The target is acyl-coenzyme A thioesterase 13 from Magnoliopsida.

Target sequence: MEKAKEYLSVPEDEAEAVSRLTVPARPPGNYPSYYESFTLRGLIVDRVERGLIVCTFTVPSRLADHSGNLATGAIANLVDEIGYAVLHVEGVPICVSVNMSISYLSTAKAGDKLEITSKVLGQRGAYSGTMVLLRNKESGEIIAEGRHSLFSPHASKL

Starting minibinder sequence: MSLKEKMKRLARLMVRVVVEHEGDQNHPDGQEMVEILEEVAKKWKKEGLTEEEIKAAFDEVLEELKNKSPMGYFQAYGVYRQNFDKIVKN

Co-folded model of the target and the binder:
């Protein structure tokens, strides 16, 4: 009980710094939002083809955890955003996420260059399956692999 | 404005509508986009545009997005691929 409380405590100076963070209000649906931009800033698009995206991402310190590693939550957001992005390339109608499954296989430190690959795995009616693979560009080591199921409820607005 | 200039404006409007307006064609930008799209699709061969020039106008806007907004780039890429056929198949 006491260790859990300490772990979840936020020092007062850190709480004040977070409270001063100002994010401009945006109309709903105005994309990208601050959250997507905060995560994806610095992403370099290397290759785009039907059903395929390949990007380079240098791990920024803003996404590092207390150990200096790319945070597991940041990896999940990369899987979410880039796993959806490959459907944009396909022109698939607006989707919502249904499921994500992520295997965390190694770590990446701030400053490491990652190759992030996303592919369409398949489509069945309104459902689409995608994958995202994060790999250390220098060593070839797999950092994480995610699978993402998405559903297109209605026709594209565009 | 020339049809070439309208094609460049069309490319930029498609991005704005997709990125800023959720594809809402009822927005004034969406209404203008549809008008220009129909005009370009109808007239491009007669006015001497080539398929390569149409693609180049899209590619120019895509290249600008690549460094600034990766998600906007992915969205625009998909929209352009779909609308290229609408223009050239007339």
């Amino acid at each position: 009980m006491e260790k859990a409380k300490e772990y979840l405590s936020v020092p007062e100076d850190e709480a004040e710094a977070v409270s001063r963070l100002t994010v401009p209000a945006r109309p709903p649906g105005n994309y990208p939002s601050y959250y997507e931009s905060f995560t994806l800033r610095g992403l370099i698009v290397d290759r785009v083809e039907r059903g395929l995206i390949v990007c380079t991402f240098t791990v920024p310190s803003r996404l590092a955890d207390h150990s200096g590693n790319l945070a597991t939550g940041a990896i999940a957001n990369l899987v979410d955003e880039i796993g959806y992005a490959v459907l944009h390339v396909e022109g698939v109608p607006i989707c919502v996420s249904v499921n994500m499954s992520i295997s965390y296989l190694s770590t990446a430190k701030a400053g490491d260059k990652l190759e992030i690959t996303s592919k369409v795995l398949g489509q069945r009616g309104a459902y689409s399956g995608t994958m995202v693979l994060l790999r250390n560009k220098e060593s070839g080591e797999i950092i994480a692999e995610g699978r993402h199921s998405l559903f297109s409820p209605h026709a594209s607005k565009l | 404005m020339s049809l070439k200039e309208k094609m460049k404006r069309l490319a930029r409007l498609m991005v704005r509508v997709v990125v800023e307006h959720e594809g809402d064609q009822n927005h004034p930008d969406g209404q203008e986009m549809v008008e220009i799209l129909e005009e370009v699709a109808k007239k491009w061969k007669k006015e001497g545009l080539t398929e390569e020039e149409i693609k180049a106008a899209f590619d120019e806007v895509l290249e600008e997005l690549k460094n600034k907004s990766p998600m906007g780039y992915f969205q625009a890429y998909g929209v352009y691929r779909q609308n290229f056929d609408k223009i050239v198949k007339n």

Every structure here is predicted, and every verdict on binding is computed from those structures rather than measured.

## Step 1: E22→W and Q75→N

Swapping E22→W and Q75→N in the binder probably impairs binding, according to the prediction. In the parent, meaning the best design so far, loop residue E22 rests against target G29, while Q75 on helix 4 meets target Y31 and H88. The variant cannot be placed reliably on the target. Tryptophan may crowd the loop, or the shorter asparagine may fall short of its partners. Neither swap is kept.

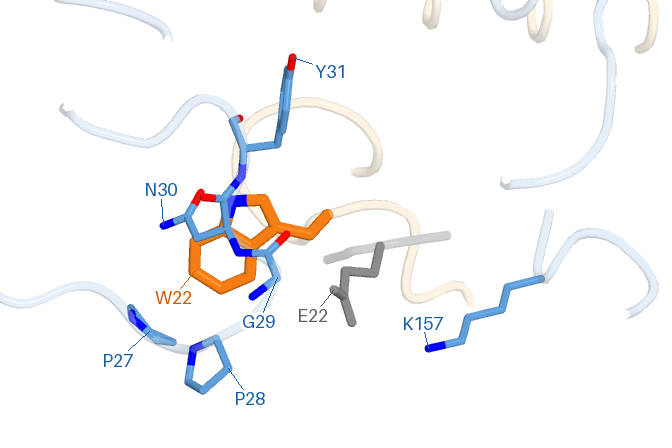
E22→W, overlaid on the parent's pose near target G29, N30 and Y31, with the old side chain gray, the new one orange and target residues blue. Throughout, dashed lines are the polar contacts of just the one model drawn; the description keeps to bonds found in a majority of the models.

## Step 2: Y73→F and F74→D

With Y73→F and F74→D installed, the design is expected to prove a far inferior binder. On helix 4, Y73 lies against target V45 and V48, and F74 sits in a hydrophobic patch formed by target V45, V48, I53, A85 and V89. No dependable complex emerges, plausibly because burying a charged aspartate among these side chains is costly. The parent stays.

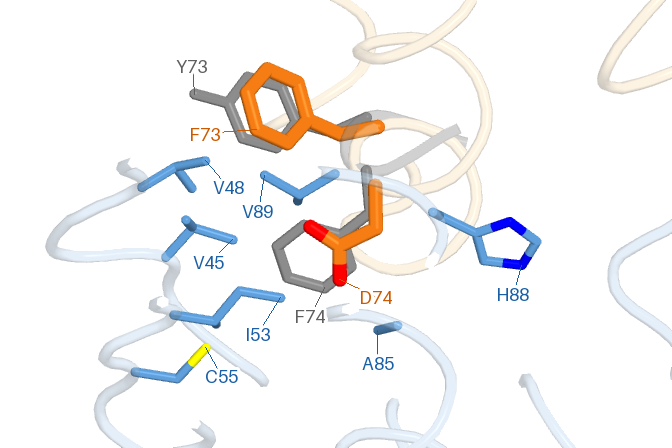
F74→D and Y73→F, overlaid on the parent's pose beside target V45, V48, I53 and V89.

## Step 3: Q25→P

Q25→P leaves the binder's predicted hold on the target about as it was. The loop glutamine only grazes target K157 and L158, and proline finds no lasting partner, so that light contact appears dispensable. The parent is unchanged.

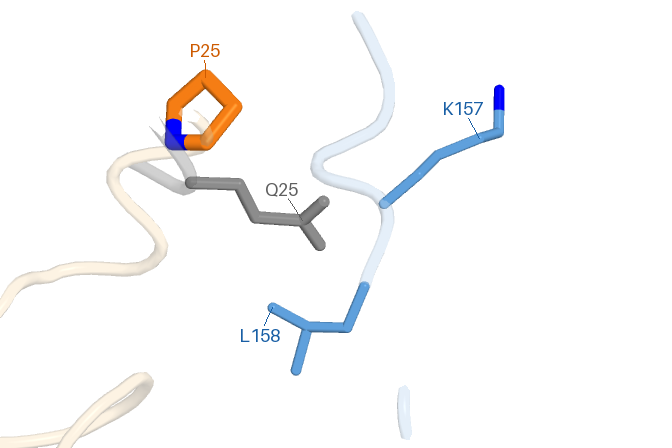
Q25→P near target K157 and L158.

## Step 4: Y73→F and F74→L

Y73→F with F74→L is predicted to impair binding. The variant's placement is uncertain, and it is dropped. Still, it fares better than the step 2 design, which differs only at position 74. Leucine presumably suits the nonpolar patch around target I53 better than aspartate does. The remaining loss could reflect leucine's smaller size or the missing hydroxyl at binder position 73.

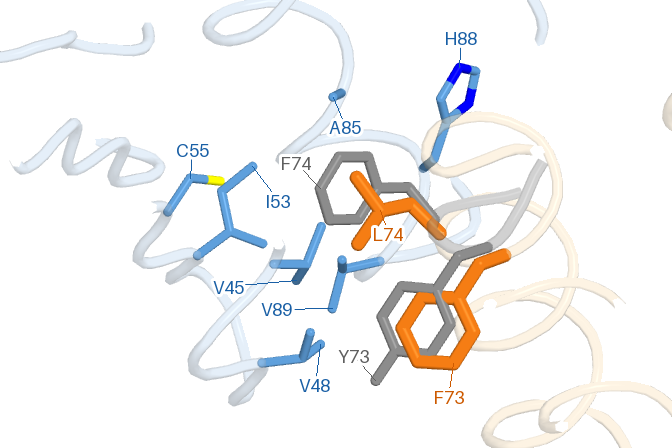
F74→L and Y73→F beside target V45, V48, I53 and A85.

## Step 5: F74→W

With F74→W alone, the design is expected to bind far worse. Phenylalanine fits among target V45, V48, I53, A85 and V89, whereas the tryptophan variant finds no convincing fit. Both rings are hydrophobic, so the patch seems to select for size and shape too. F74 stays.

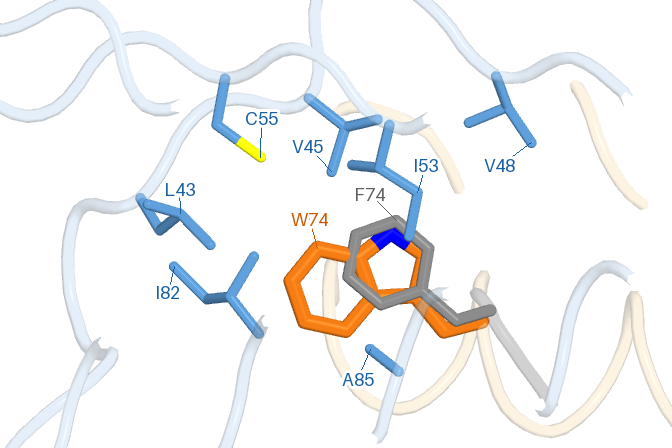
F74→W among target L43, V45, V48, I53 and A85.

## Step 6: E22→Q and S69→D

E22→Q and S69→D leave the modelled hold tighter than the parent's. Binder residue 22 loses its charge and moves its contact from target G29 to N30. Residue 69, in the loop before helix 4, has no stable partner as serine or aspartate, and binder M71 loses contact with target E81. These contacts do not clearly explain the gain. Both swaps enter the new parent.

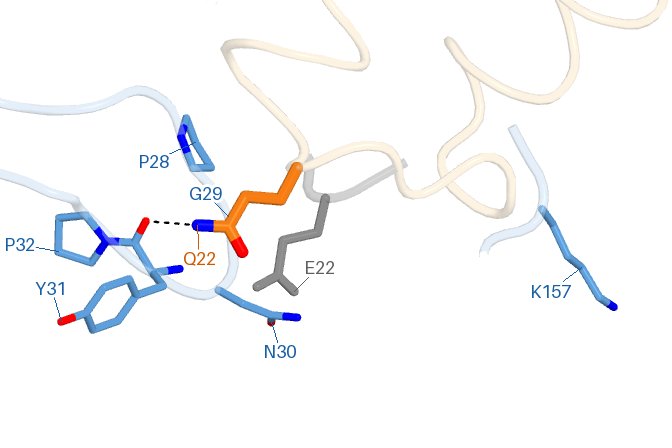
E22→Q near target G29, N30 and Y31.

## Step 7: F74→W and Y77→V

F74→W with Y77→V probably impairs binding severely, as modelled. Y77 sits a helical turn from F74 and covers target V48 and V89, which a short valine may struggle to reach. No reliable arrangement is found. Since tryptophan was already very damaging alone, valine's own effect is unknown. Both are discarded.

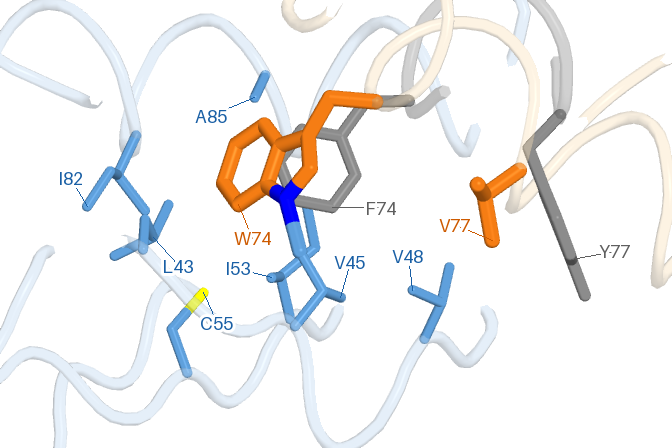
F74→W and Y77→V beside target V45, V48, I53 and A85.

## Step 8: E20→A and Q75→K

With E20→A and Q75→K installed, the design is expected to prove a roughly equivalent binder. On helix 1, E20 has no regular target partner, and alanine just brushes target P28 and G29. Lysine at 75 lies against target H88 as glutamine did, suggesting that another long, flexible side chain can serve here. Neither swap is carried forward.

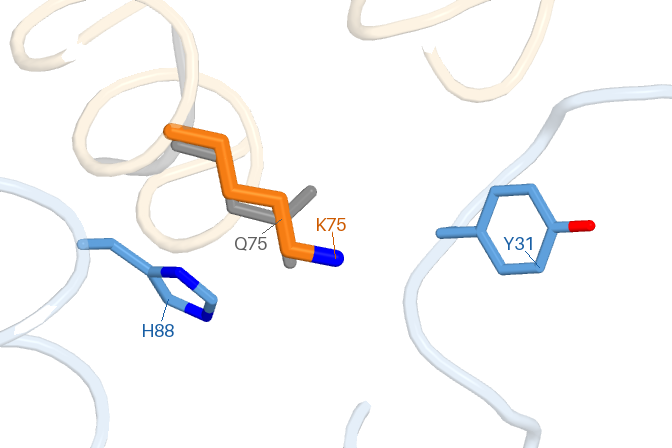
Q75→K beside target Y31 and H88.

## Step 9: E20→W and M71→K

E20→W and M71→K leave the predicted hold far looser. In the parent, E20 makes no sustained contact, while M71 on helix 4 nestles against target L40 and A85. The variant has no trustworthy placement. Lysine may bring charge into a nonpolar contact, although the bulky tryptophan could also contribute. The parent stands.

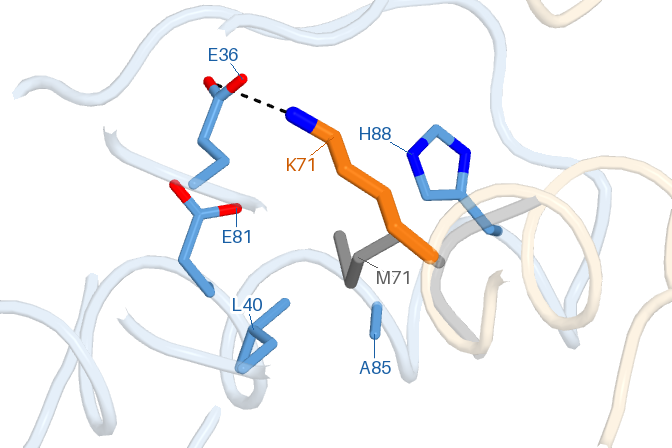
M71→K near target L40, E81, A85 and H88.

## Step 10: Q25→W, Y73→V and Q75→Y

Together, Q25→W, Y73→V and Q75→Y are predicted to impair binding greatly. The parent's Q25 skims target L158, Y73 leans on target V48, and Q75 meets target H88. Valine may uncover hydrophobic surface while the new rings crowd their neighbours, but the complex is too uncertain to tell. All are dropped.

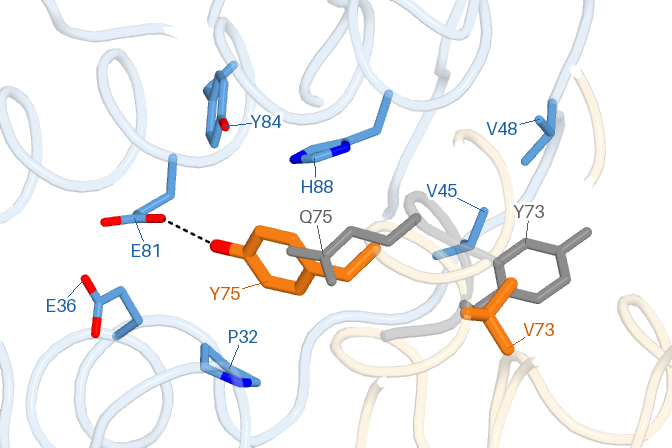
Q75→Y and Y73→V with target V45, V48, Y84 and H88.

## Step 11: L10→E, Q25→P and Q82→N

With L10→E, Q25→P and Q82→N installed, the design is expected to prove a superior binder. On helix 4, Q82 hardly reaches target G91, but the shorter N82 lies against target R50 and hydrogen-bonds to the backbone of target V89. Neither E10 on helix 1 nor P25 holds a consistent contact. Elsewhere, binder Q22 trades target N30 for I94, and binder R81 no longer sits near the like charge of target R50. The new hydrogen bond is a plausible contributor, though the swaps are tested together. All pass into the new parent.

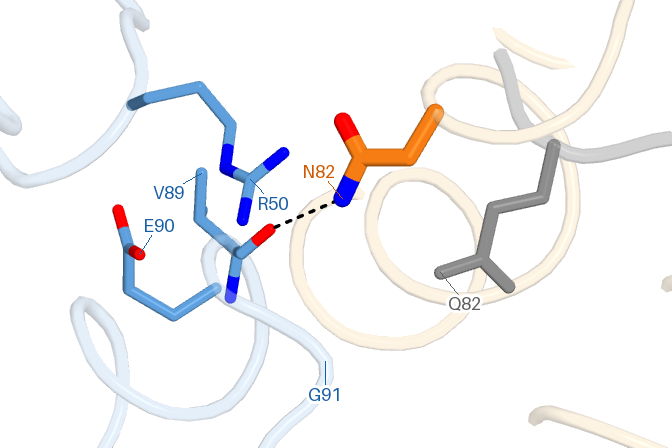
Q82→N near target R50, V89, E90 and G91, with the old binder overlaid on the new pose.

## Step 12: V19→A, Q22→S and F74→L

V19→A, Q22→S and F74→L leave the computed hold looser. Each side chain shrinks. A19 on helix 1 loses a faint contact with target Y31. S22 gives up glutamine's hydrogen bond and packing with that tyrosine and only grazes target I94. L74 stays in the hydrophobic patch but no longer reaches target A85.

The binder also shifts: its P28 meets target H154, its R81 nears target R50 again, and target V45 loses both a backbone hydrogen bond from binder N67 and contact with binder Y73. The loss seems spread across the interface, and the parent is retained.

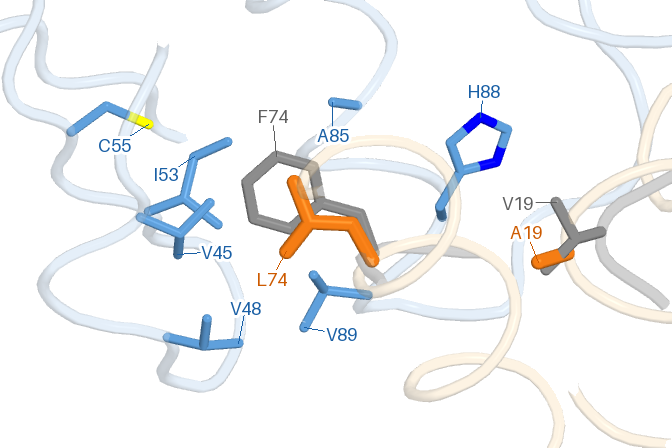
F74→L and V19→A with target V45, V48, I53, A85 and V89.

## Step 13: K66→E and N82→Q

K66→E with N82→Q probably impairs binding severely, judging by the prediction. K66 on helix 3 rests on target V45, and N82 bonds to the backbone of target V89. No clear binding position survives. Glutamate might be repelled by target D46, next to V45, and the longer glutamine might misplace its amide. Neither is kept.

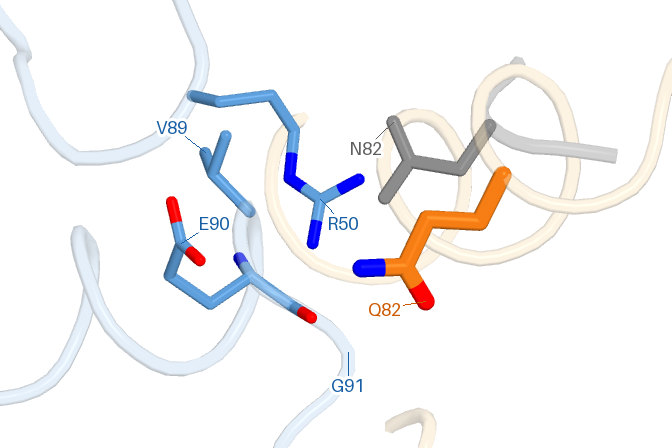
N82→Q, overlaid on the parent's pose near target R50, V89, E90 and G91.

## Step 14: K66→G, F74→M and N82→E

Carrying K66→G, F74→M and N82→E, the design is expected to prove far inferior. Glycine removes the side chain that meets target V45, methionine replaces the flat ring in the hydrophobic patch, and glutamate cannot donate a hydrogen bond to the backbone of target V89. Any of these could matter, and the variant's own contacts remain unresolved. The parent stays.

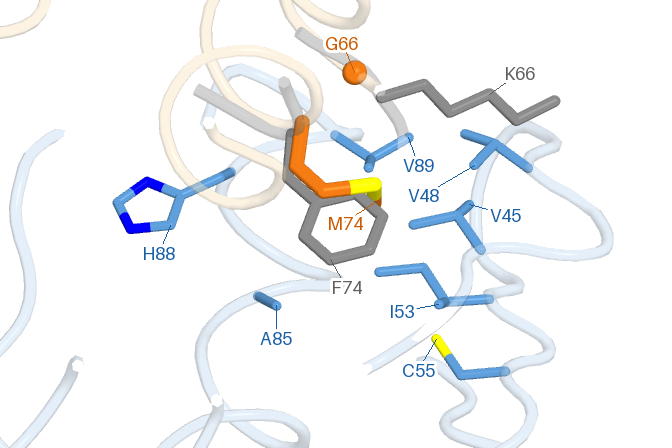
F74→M and K66→G, overlaid on the parent's pose beside target V45, V48, I53 and V89.

## Step 15: G30→V

G30→V leaves the predicted hold tighter. Neither residue makes lasting target contact from this spot on helix 2. Yet binder R81 gains a salt bridge with target E90 and a hydrogen bond to the backbone of target V89, despite approaching target R50, while binder Q22 loses target I94. The effect appears indirect: replacing a flexible glycine may adjust how the binder's helices sit. V30 joins the parent.

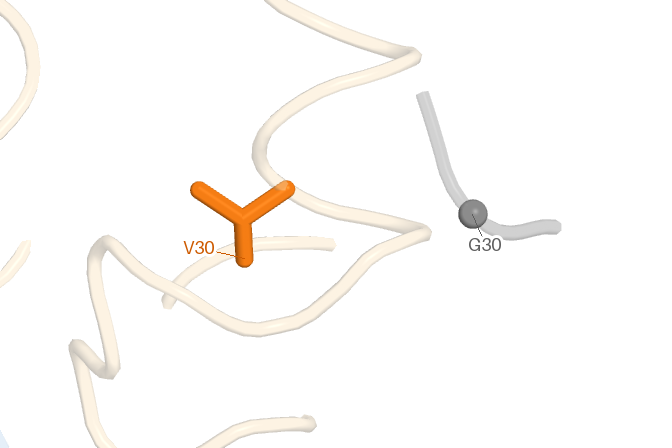
G30→V, with the old binder overlaid on the new pose and no target residue close enough to draw.

## Step 16: L37→A and F84→L

L37→A with F84→L is predicted to improve binding. These positions, on helices 2 and 4, have no stable target contact before or after, but binder Q22 regains target I94. Smaller side chains may let the binder settle differently, though the contacts offer little explanation. Both swaps are carried forward.

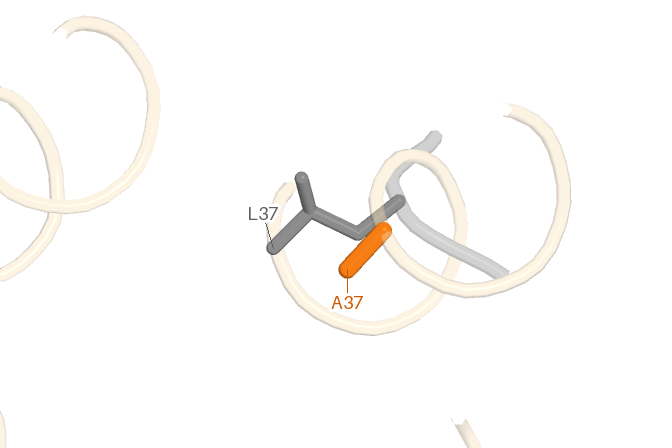
L37→A, with no target residue close enough to draw.

## Step 17: M71→F and F74→N

With M71→F and F74→N installed, the design is expected to bind far worse. The parent's M71 lies among target Y31, E81, A85 and H88, where a rigid ring may fit poorly. Asparagine at 74 offers a small polar group to the hydrophobic patch. No credible complex results, and both swaps are dropped.

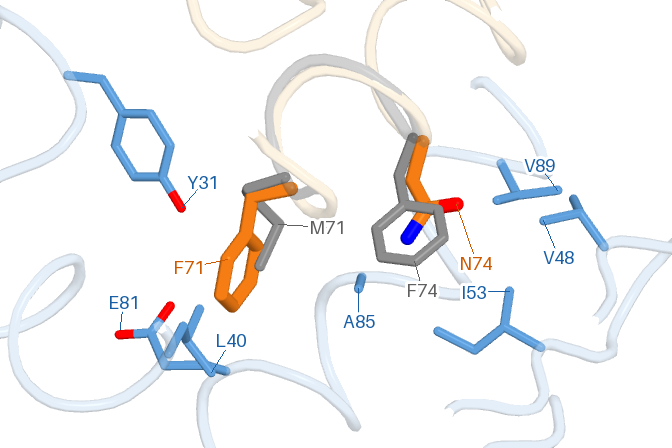
F74→N and M71→F, overlaid on the parent's pose among target Y31, V48, I53, E81 and A85.

## What this target wants

The best design comes from step 16 and is predicted to bind far better than the start, with a confidently modelled interface. It carries L10→E, E22→Q, Q25→P, G30→V, L37→A, S69→D, Q82→N and F84→L.

Final sequence: MSLKEKMKREARLMVRVVVEHQGDPNHPDVQEMVEIAEEVAKKWKKEGLTEEEIKAAFDEVLEELKNKDPMGYFQAYGVYRNNLDKIVKN

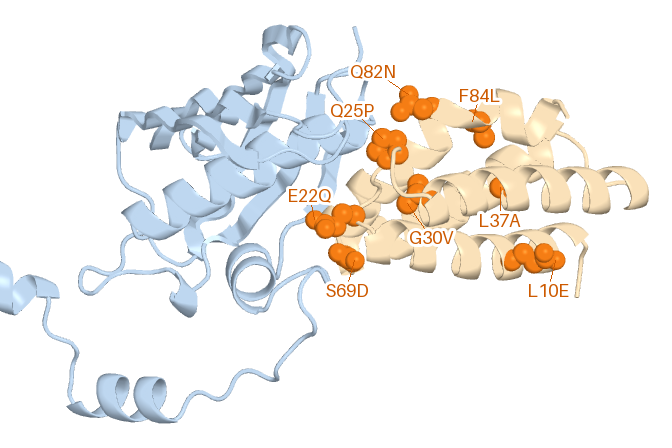
The final complex, with the target pale blue, the binder pale orange and side chains that differ from the start as orange spheres.

The predictions favor a hydrophobic face on binder helix 4, centred on phenylalanine at 74 against target V45, V48, I53, A85 and V89. The binder's Y73 and Y77 add rings over the same valines, its P70 meets target L43 and V45, and its flexible M71 lies between target Y31 and A85. A long polar side chain at 75 suits target H88.

Around this core, the favored design uses amides. Binder N67 and N82 hydrogen-bond to the target backbone at V45 and, in the final model, E90, while binder K66 also rests on target V45. The binder loop holding Q22, D24, P25 and N26 lies along target Y31 and V92 to I94, with N26 bonding to the backbone of target H154. Positions away from the interface count too, as valine at 30 and the paired smaller residues at 37 and 84 show.

The predictions argue most directly against tryptophan or aspartate at 74, and every design that replaces that phenylalanine fares worse. With less certainty, because the swaps come in groups, they also disfavor a charge or ring at 71, valine at 73 or 77, serine at 22, and replacing K66 or N82.